Scientist: The target is a bacterial HTH arsR-type domain-containing protein: MKFEKVDEMAMFYKVIGDPTRVKILYTLLEKEHNVSEIADALEMTPSAISHQLSRLKQFRLVKSKRVGKEIYYSLDDDHVLQIFNLTLEHLEHQ

The starting antibody Fv, numbered sequentially along each chain, is: VH: EVQLVESGGGLVQPGGSLRLSCAASGYTIRSYAMHWVRQAPGKGLEWVARVLVRFGEPSYNQKFKGRFTLSVDNSKNTAYLQMNSLRAEDTAVYYCARRFMDWWGQGTLVTVSS VL: DIQMTQSPSSLSASVGDRVTITCRSSQSLLVDPDNYVLHWYQQKPGKAPKLLIYTTSNLQSGVPSRFSGSGSGTDFTLTISSLQPEDFATYFCSQTLDLPYTFGQGTKVEIK

Structure prediction before any mutation:
Amino acid sequence: MKFEKVDEMAMFYKVIGDPTRVKILYTLLEKEHNVSEIADALEMTPSAISHQLSRLKQFRLVKSKRVGKEIYYSLDDDHVLQIFNLTLEHLEHQ
Amino acid sequence: EVQLVESGGGLVQPGGSLRLSCAASGYTIRSYAMHWVRQAPGKGLEWVARVLVRFGEPSYNQKFKGRFTLSVDNSKNTAYLQMNSLRAEDTAVYYCARRFMDWWGQGTLVTVSS
Amino acid sequence: DIQMTQSPSSLSASVGDRVTITCRSSQSLLVDPDNYVLHWYQQKPGKAPKLLIYTTSNLQSGVPSRFSGSGSGTDFTLTISSLQPEDFATYFCSQTLDLPYTFGQGTKVEIK
Repeated sequence: MKFEKVDEMAMFYKVIGDPTRVKILYTLLEKEHNVSEIADALEMTPSAISHQLSRLKQFRLVKSKRVGKEIYYSLDDDHVLQIFNLTLEHLEHQ
Repeated sequence: EVQLVESGGGLVQPGGSLRLSCAASGYTIRSYAMHWVRQAPGKGLEWVARVLVRFGEPSYNQKFKGRFTLSVDNSKNTAYLQMNSLRAEDTAVYYCARRFMDWWGQGTLVTVSS
Repeated sequence: DIQMTQSPSSLSASVGDRVTITCRSSQSLLVDPDNYVLHWYQQKPGKAPKLLIYTTSNLQSGVPSRFSGSGSGTDFTLTISSLQPEDFATYFCSQTLDLPYTFGQGTKVEIK
């Protein structure tokens, strides 16, 4: 691991280490969702969810695509999925 | 069309228990939060509990201190409120309501009386 | 707990009158910039509450446009621009910022 990655790695985990953002990521494990669907699941406003998604996207934890008039979010790549699944597996052994 | 139908209310003696049901139709409960709200006769509204159904995460009004337990059965599209150690002051109409309490059932009356 | 206080507790008005009901919270209901999680409900005798306005000013689908909401911070208002006979009901505000969620004590609107 390079020195220039230490600060980036620390921030990456800090962004994940929020219960609301964990719930958003958990919602996206199964499939992609638009803002309204995520907001409904967490009982939050669409604007609050959009803010959280913007932060997750900034750190490449999620990605977006336009499908018609809707914007759908998914986990950014397989590495994000693997990190989340390894974390869940570790916690289940506890 | 969205419908929420409460059942399981009735007359019970102090110290008794009841389980209320909220059967949902016209949508899948896993997609939304579910609430229980009560209203004593001639009184205002009192929030009882909420579950974020997708996560199985209940939250309770502390006033009820473990006497009430909220649960869900996704296969039946139904939420439940288990009420234990009932007191006269628990006499109320109990409503279930969807996220942000945007849609309400018609309520079920619980009467706690000697 | 966030306390919700409505004013007045009751009022009498004639059909066609403009009616204003206020709700004050014990702390700001701001959830993100310019959004306050304050909601308004109508309850007719023997019926469940019905959502009128969500997030301060958003009219719920199927609610007549004579109903409107406004406010910020801790002070919020429900307005009925031209009271109709079917608007005889009790009105409640609620907050969904923090648990436990709380309601105002209600305002009973009576038609003269």

All structures and effects here are computed predictions, not measurements.

Will the target be bound less tightly after VH S31G+R99V?

Colleague: Yes, far less tightly, the prediction says. VH S31 only grazes target D40 and A41, while VH R99 lies against D40 and E43 and forms a salt bridge with D40. Valine cannot supply that charge, but the mutant has no reliable pose, and neither mutation can be blamed alone.

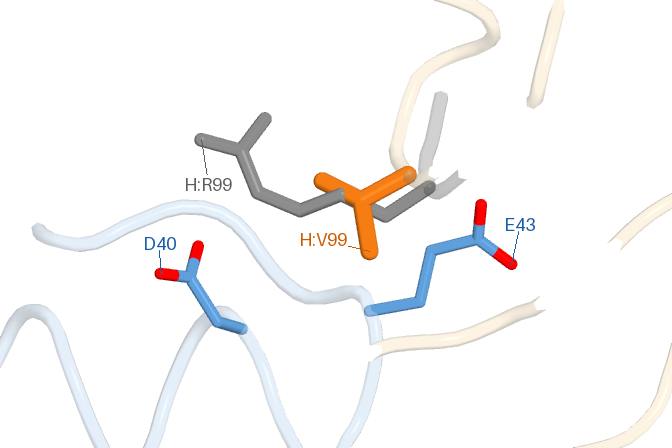
VH R99V beside target D40 and E43, with the old side chain gray, the new one orange and target residues blue. In every panel, a dashed line is a polar contact in that particular model; the description keeps to bonds found in a majority of the models.

Scientist: Would VH Y32N+R54N make the binder better?

Colleague: Probably not; it looks far worse. VH Y32 rests on target D40, and VH R54 touches target T27 and pairs with E30. The new contacts are uncertain, but two short asparagines may leave that surface poorly covered.

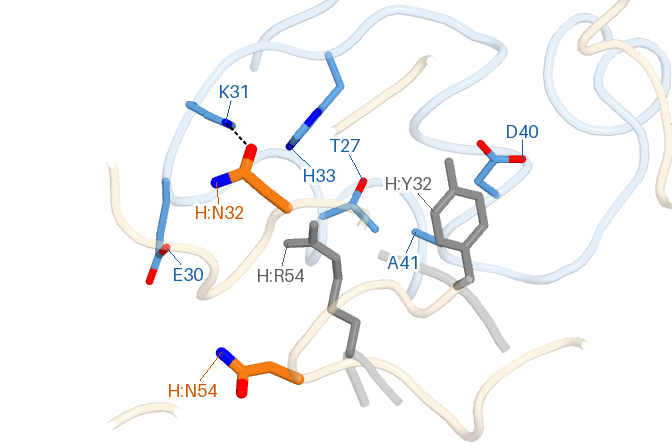
VH Y32N+R54N near target T27, E30 and D40.

Scientist: Would VH R54M+R99V + VL P33Y be preferred over the parent sequence?

Colleague: No, the parent is predicted to bind far better. The arginines that pair with target E30 and D40 both become hydrophobic, while VL P33 has no stable contact to lose. Removing both bridges may be costly, though no dependable pose confirms it.

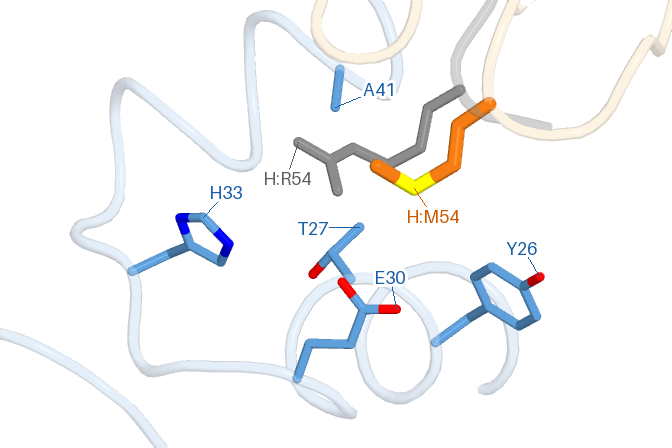
VH R54M near target Y26, T27, E30 and A41.

Scientist: Will binding weaken with just VH R99V + VL P33Y?

Colleague: Yes, it is predicted to be far weaker, with no settled pose. VH R54 is retained here, so keeping the partner of target E30 is not enough to rescue the other two mutations.

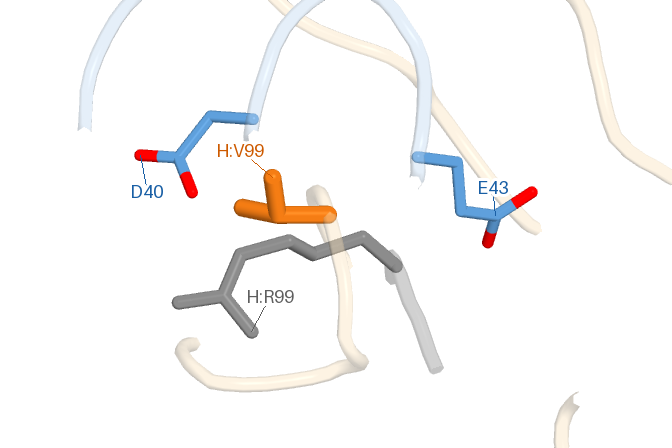
VH R99V with target D40 and E43.

Scientist: Would VH S31G+R99V + VL T96I improve the binder?

Colleague: Probably not; it looks far worse. VL T96, in CDR-L3, has no lasting target contact, and isoleucine there does not rescue the VH pair or yield a clear pose. VH R99V recurs in these losses, but always alongside other mutations.

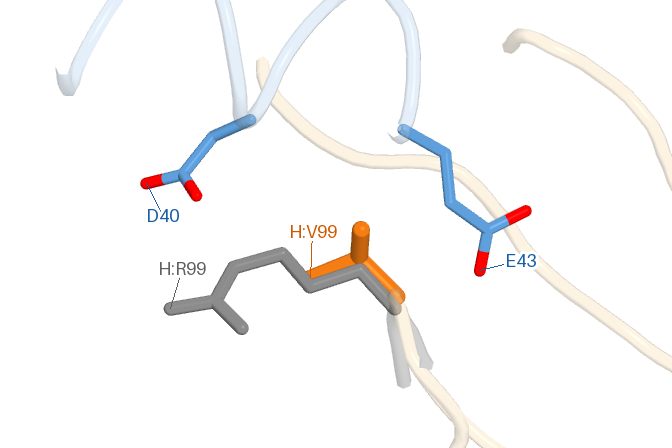
VH R99V next to target D40 and E43.

Scientist: Would VH R50K+F100Y engage the target better than the parent sequence?

Colleague: No, the parent is expected to bind far better. Both positions hold target E43: VH R50 by a salt bridge, and VH F100 by a backbone hydrogen bond and packing that extends to target M44. The mutant cannot be placed reliably. Lysine's shorter reach or tyrosine's added hydroxyl may disturb a closely fitted site.

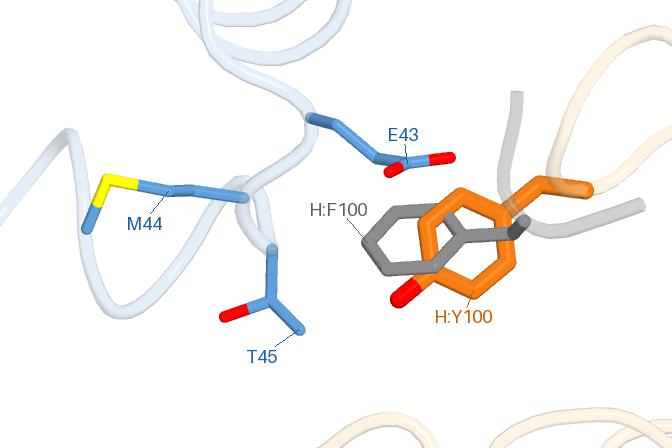
VH F100Y overlaid on the parent's pose, near target E43, M44 and T45.

Scientist: Will the target be held less tightly after VH S31G+R54M + VL P33Y?

Colleague: No, more tightly, by prediction, and this becomes the parent sequence. Where serine hardly touched, VH G31 makes a backbone-to-backbone hydrogen bond with target A41, perhaps because glycine lets CDR-H1 approach. VH M54 lies across target Y26, T27 and A41, a surface suited to a flexible nonpolar chain. The salt bridges from VH R54 and VH R30 to target E30 both disappear, and VL Y33 finds no steady contact. The contacts point to the VH mutations, without isolating either.

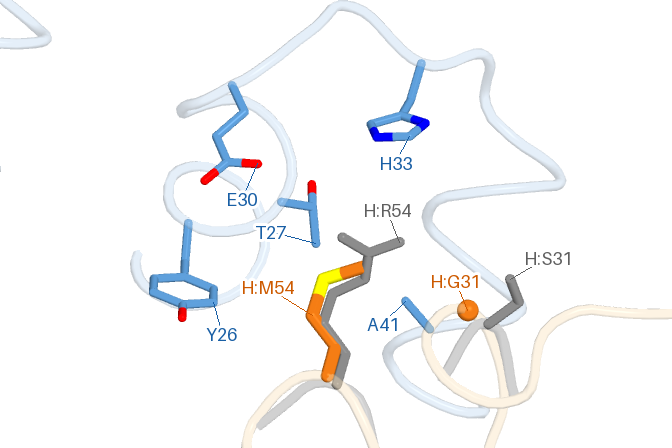
VH S31G+R54M near target Y26, T27, E30 and A41.

Scientist: Would VH Y32F+F55Y make the binder better?

Colleague: Probably not; it looks about unchanged, so the parent stays. VH F32 still rests on target D40, suggesting the hydroxyl is dispensable. VH Y55 gains a hydrogen bond to target T27 and contact with A41, but VH M54 loses target Y26, so the effects may cancel.

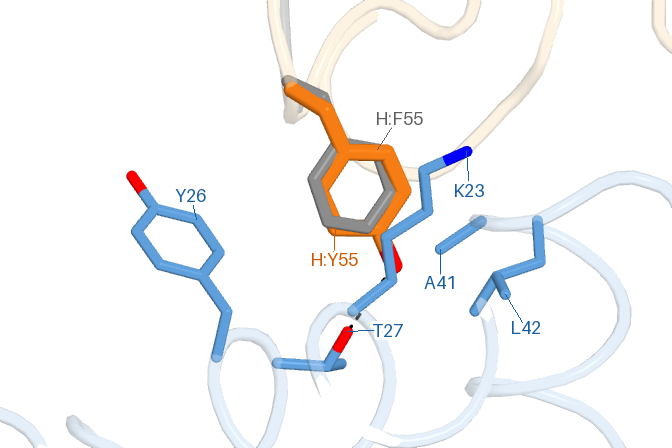
VH F55Y among target K23, Y26, T27, A41 and L42.

Scientist: Would VH G31P+L52Q be preferred over the parent?

Colleague: No, modelled binding is far better for the parent, and the mutant's pose is unresolved. Proline may distort the backbone that bonds to target A41, while glutamine puts a polar group where VH L52 meets the hydrophobic target L42.

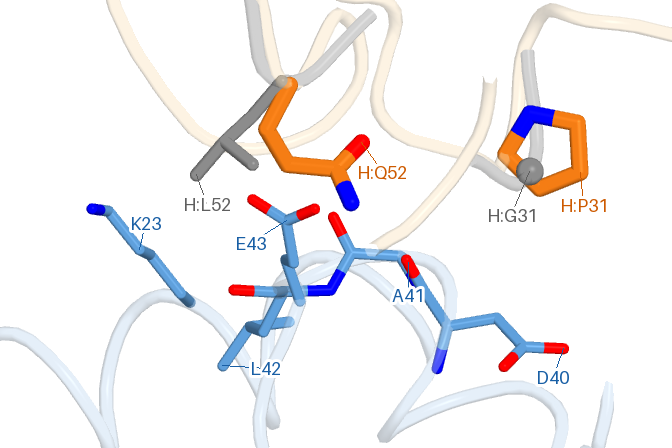
VH G31P+L52Q overlaid on the parent's pose, near target A41 and L42.

Scientist: Will binding be looser after VH Y32R+R50E?

Colleague: Yes, it is computed to be far looser. No trustworthy pose emerges, but glutamate in place of VH R50 would plausibly repel target E43, its former partner. The aromatic ring against target D40 is also gone.

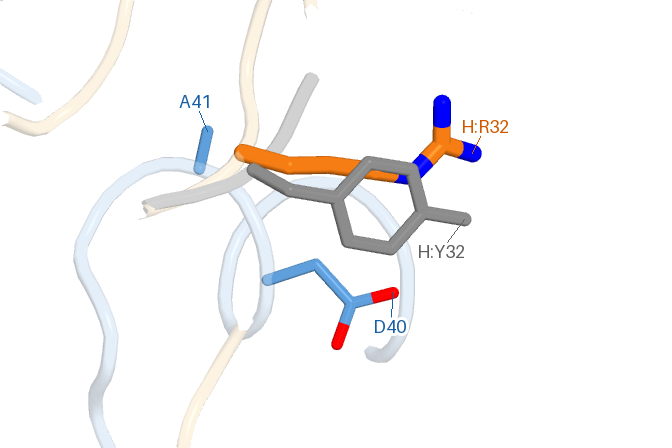
VH Y32R overlaid on the parent's pose, near target D40 and A41.

Scientist: Would VH Y32L+R99P give a better binder?

Colleague: Probably not; it looks far worse. Both original residues press against target D40, and VH R99 also reaches target E43. Losing the ring while constraining CDR-H3 with proline may undo that patch, though the new contacts cannot be assigned.

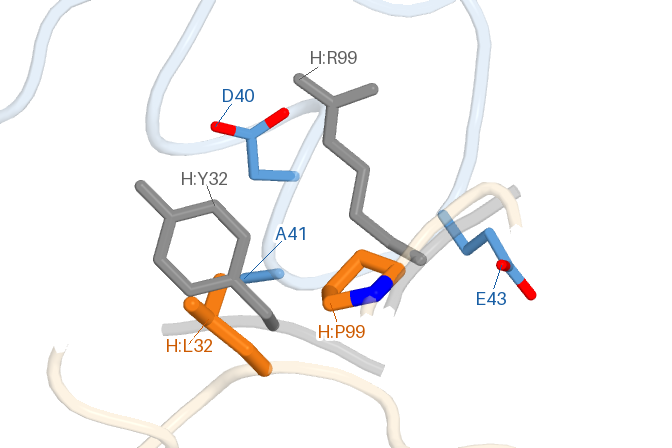
VH Y32L+R99P overlaid on the parent's pose, near target D40, A41 and E43.

Scientist: Would VH F55W + VL D32S be favored for engaging the target?

Colleague: No, the parent is predicted to bind better. VH W55 keeps phenylalanine's contacts and adds target A41, which VH M54 loses. VL D32 hydrogen-bonds to target T45 and S47, whereas serine only brushes S47. Crowding in CDR-H2, the lost polar bonds or both could be responsible.

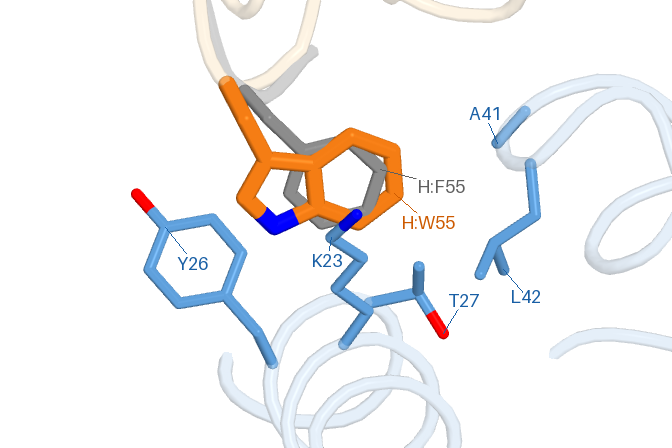
VH F55W among target K23, Y26, T27, A41 and L42.

Scientist: Will the target be bound less tightly after VH F100W + VL V31D?

Colleague: No, tighter binding is predicted, and both mutations join the parent sequence. VH W100 keeps the backbone bond to target E43 and the packing against E43 and M44, and its larger ring reaches T45. VL position 31 makes no stable contact before or after, but VL Y33 now settles on target A48. Broader packing or a shift in CDR-L1 could explain the gain.

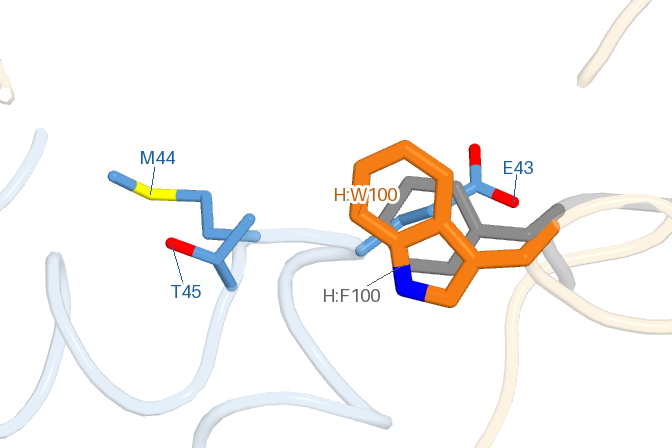
VH F100W beside target E43, M44 and T45.

Scientist: Would VH R99K + VL Y33I improve the binder?

Colleague: Probably not; it looks much the same, so neither is kept. VH K99 preserves the bridge to target D40 but loses contact with E43. VL I33 still touches target A48 but lacks tyrosine's hydrogen bond to Q52, and VL N35 loses its bond to target S47. Those lost contacts seem to matter little here.

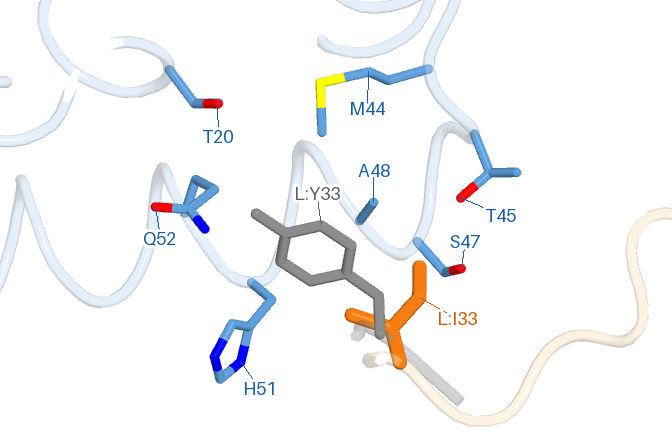
VL Y33I near target S47, A48 and Q52.

Scientist: Would VH W100Y + VL D31L+Y33P be preferred over the parent?

Colleague: No, the parent is expected to bind better. VH Y100 adds hydrogen bonds to the target backbone from E43 to T45, but gives up packing against T45. VL P33 loses target A48 and Q52, and VL position 31 still has no steady partner. The added bonds apparently do not make up for the losses.

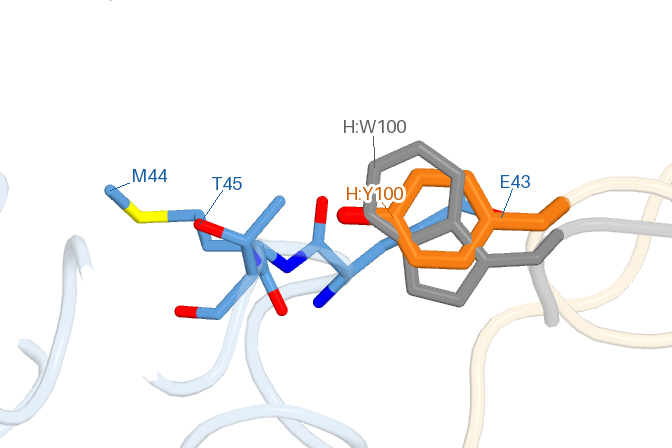
VH W100Y beside target E43, M44 and T45.

Scientist: Will binding weaken after VH G31L+A33H+E57W?

Colleague: Yes, greatly, according to the prediction, which gives no firm pose. Bulky residues replace VH G31 and VH A33, which sit against target A41 and E43 respectively, so crowding is plausible. Tryptophan also removes the charge with which VH E57 pairs with target K23.

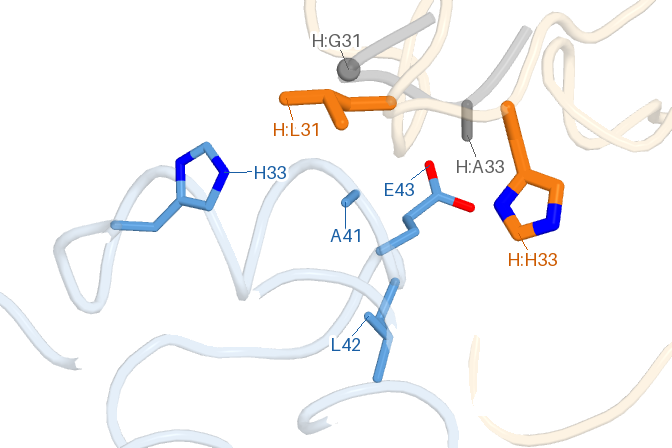
VH G31L+A33H overlaid on the parent's pose, near target A41, L42 and E43.

Scientist: Would VH F55I+R99V make the binder better?

Colleague: Probably, yes, and both are kept. VH I55 covers target K23, Y26 and L42 as phenylalanine did. VH V99 lies against target D40 and E43 without the salt bridge. Elsewhere, VH R30 regains its bridge to target E30, while VH M54 loses target Y26. Since the earlier VH R99V mutants fare so poorly, valine's effect seems to depend on the surrounding sequence, though the contacts do not show why.

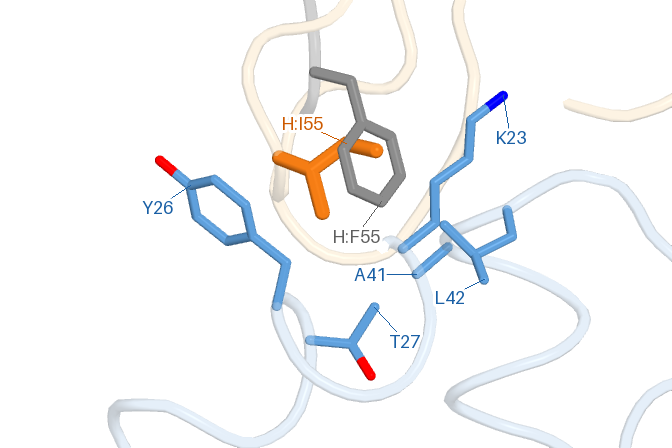
VH F55I among target K23, Y26 and L42.

Scientist: Which design is best overall?

Colleague: That one, with VH S31G+R54M+F55I+R99V+F100W + VL V31D+P33Y. It is predicted to bind far better than the start, with a confidently modelled interface: VH: EVQLVESGGGLVQPGGSLRLSCAASGYTIRGYAMHWVRQAPGKGLEWVARVLVMIGEPSYNQKFKGRFTLSVDNSKNTAYLQMNSLRAEDTAVYYCARVWMDWWGQGTLVTVSS VL: DIQMTQSPSSLSASVGDRVTITCRSSQSLLDDYDNYVLHWYQQKPGKAPKLLIYTTSNLQSGVPSRFSGSGSGTDFTLTISSLQPEDFATYFCSQTLDLPYTFGQGTKVEIK

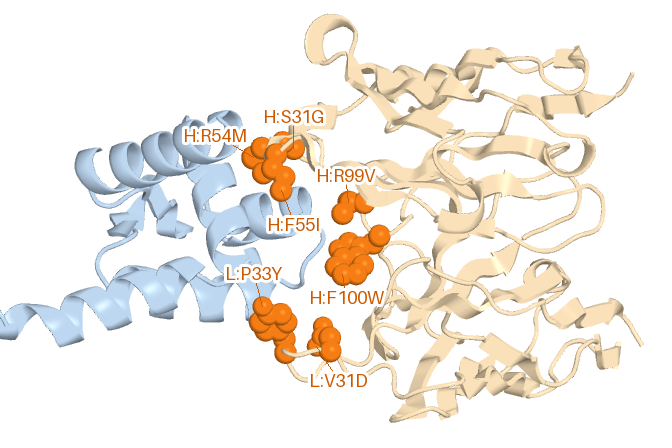
The final complex, with the target pale blue, the binder pale orange and side chains that differ from the start as orange spheres.

Scientist: What does this target want from a binder?

Colleague: The predictions favor surrounding target E43 with a small VH A33, a hydrogen-bonding VH H35, a positive VH R50 and the backbone and broad ring of VH W100. They favor glycine at VH 31 beside target A41 and an aromatic ring at VH 32 against target D40. Nonpolar side chains at VH 52, 54 and 55 cover target K23, Y26, T27, A41 and L42, flanked by salt bridges from VH E57 to target K23 and VH R30 to target E30. Tyrosine or isoleucine at VL 33 suits target A48. VH 99 can be positive, or valine in the final sequence's setting.

They disfavor mutants that replace VH R50, put bulk at VH 31 and 33, remove the ring at VH 32 or place proline at VH 31 or 99. Every mutant combines mutations, so these preferences at single positions remain inferences.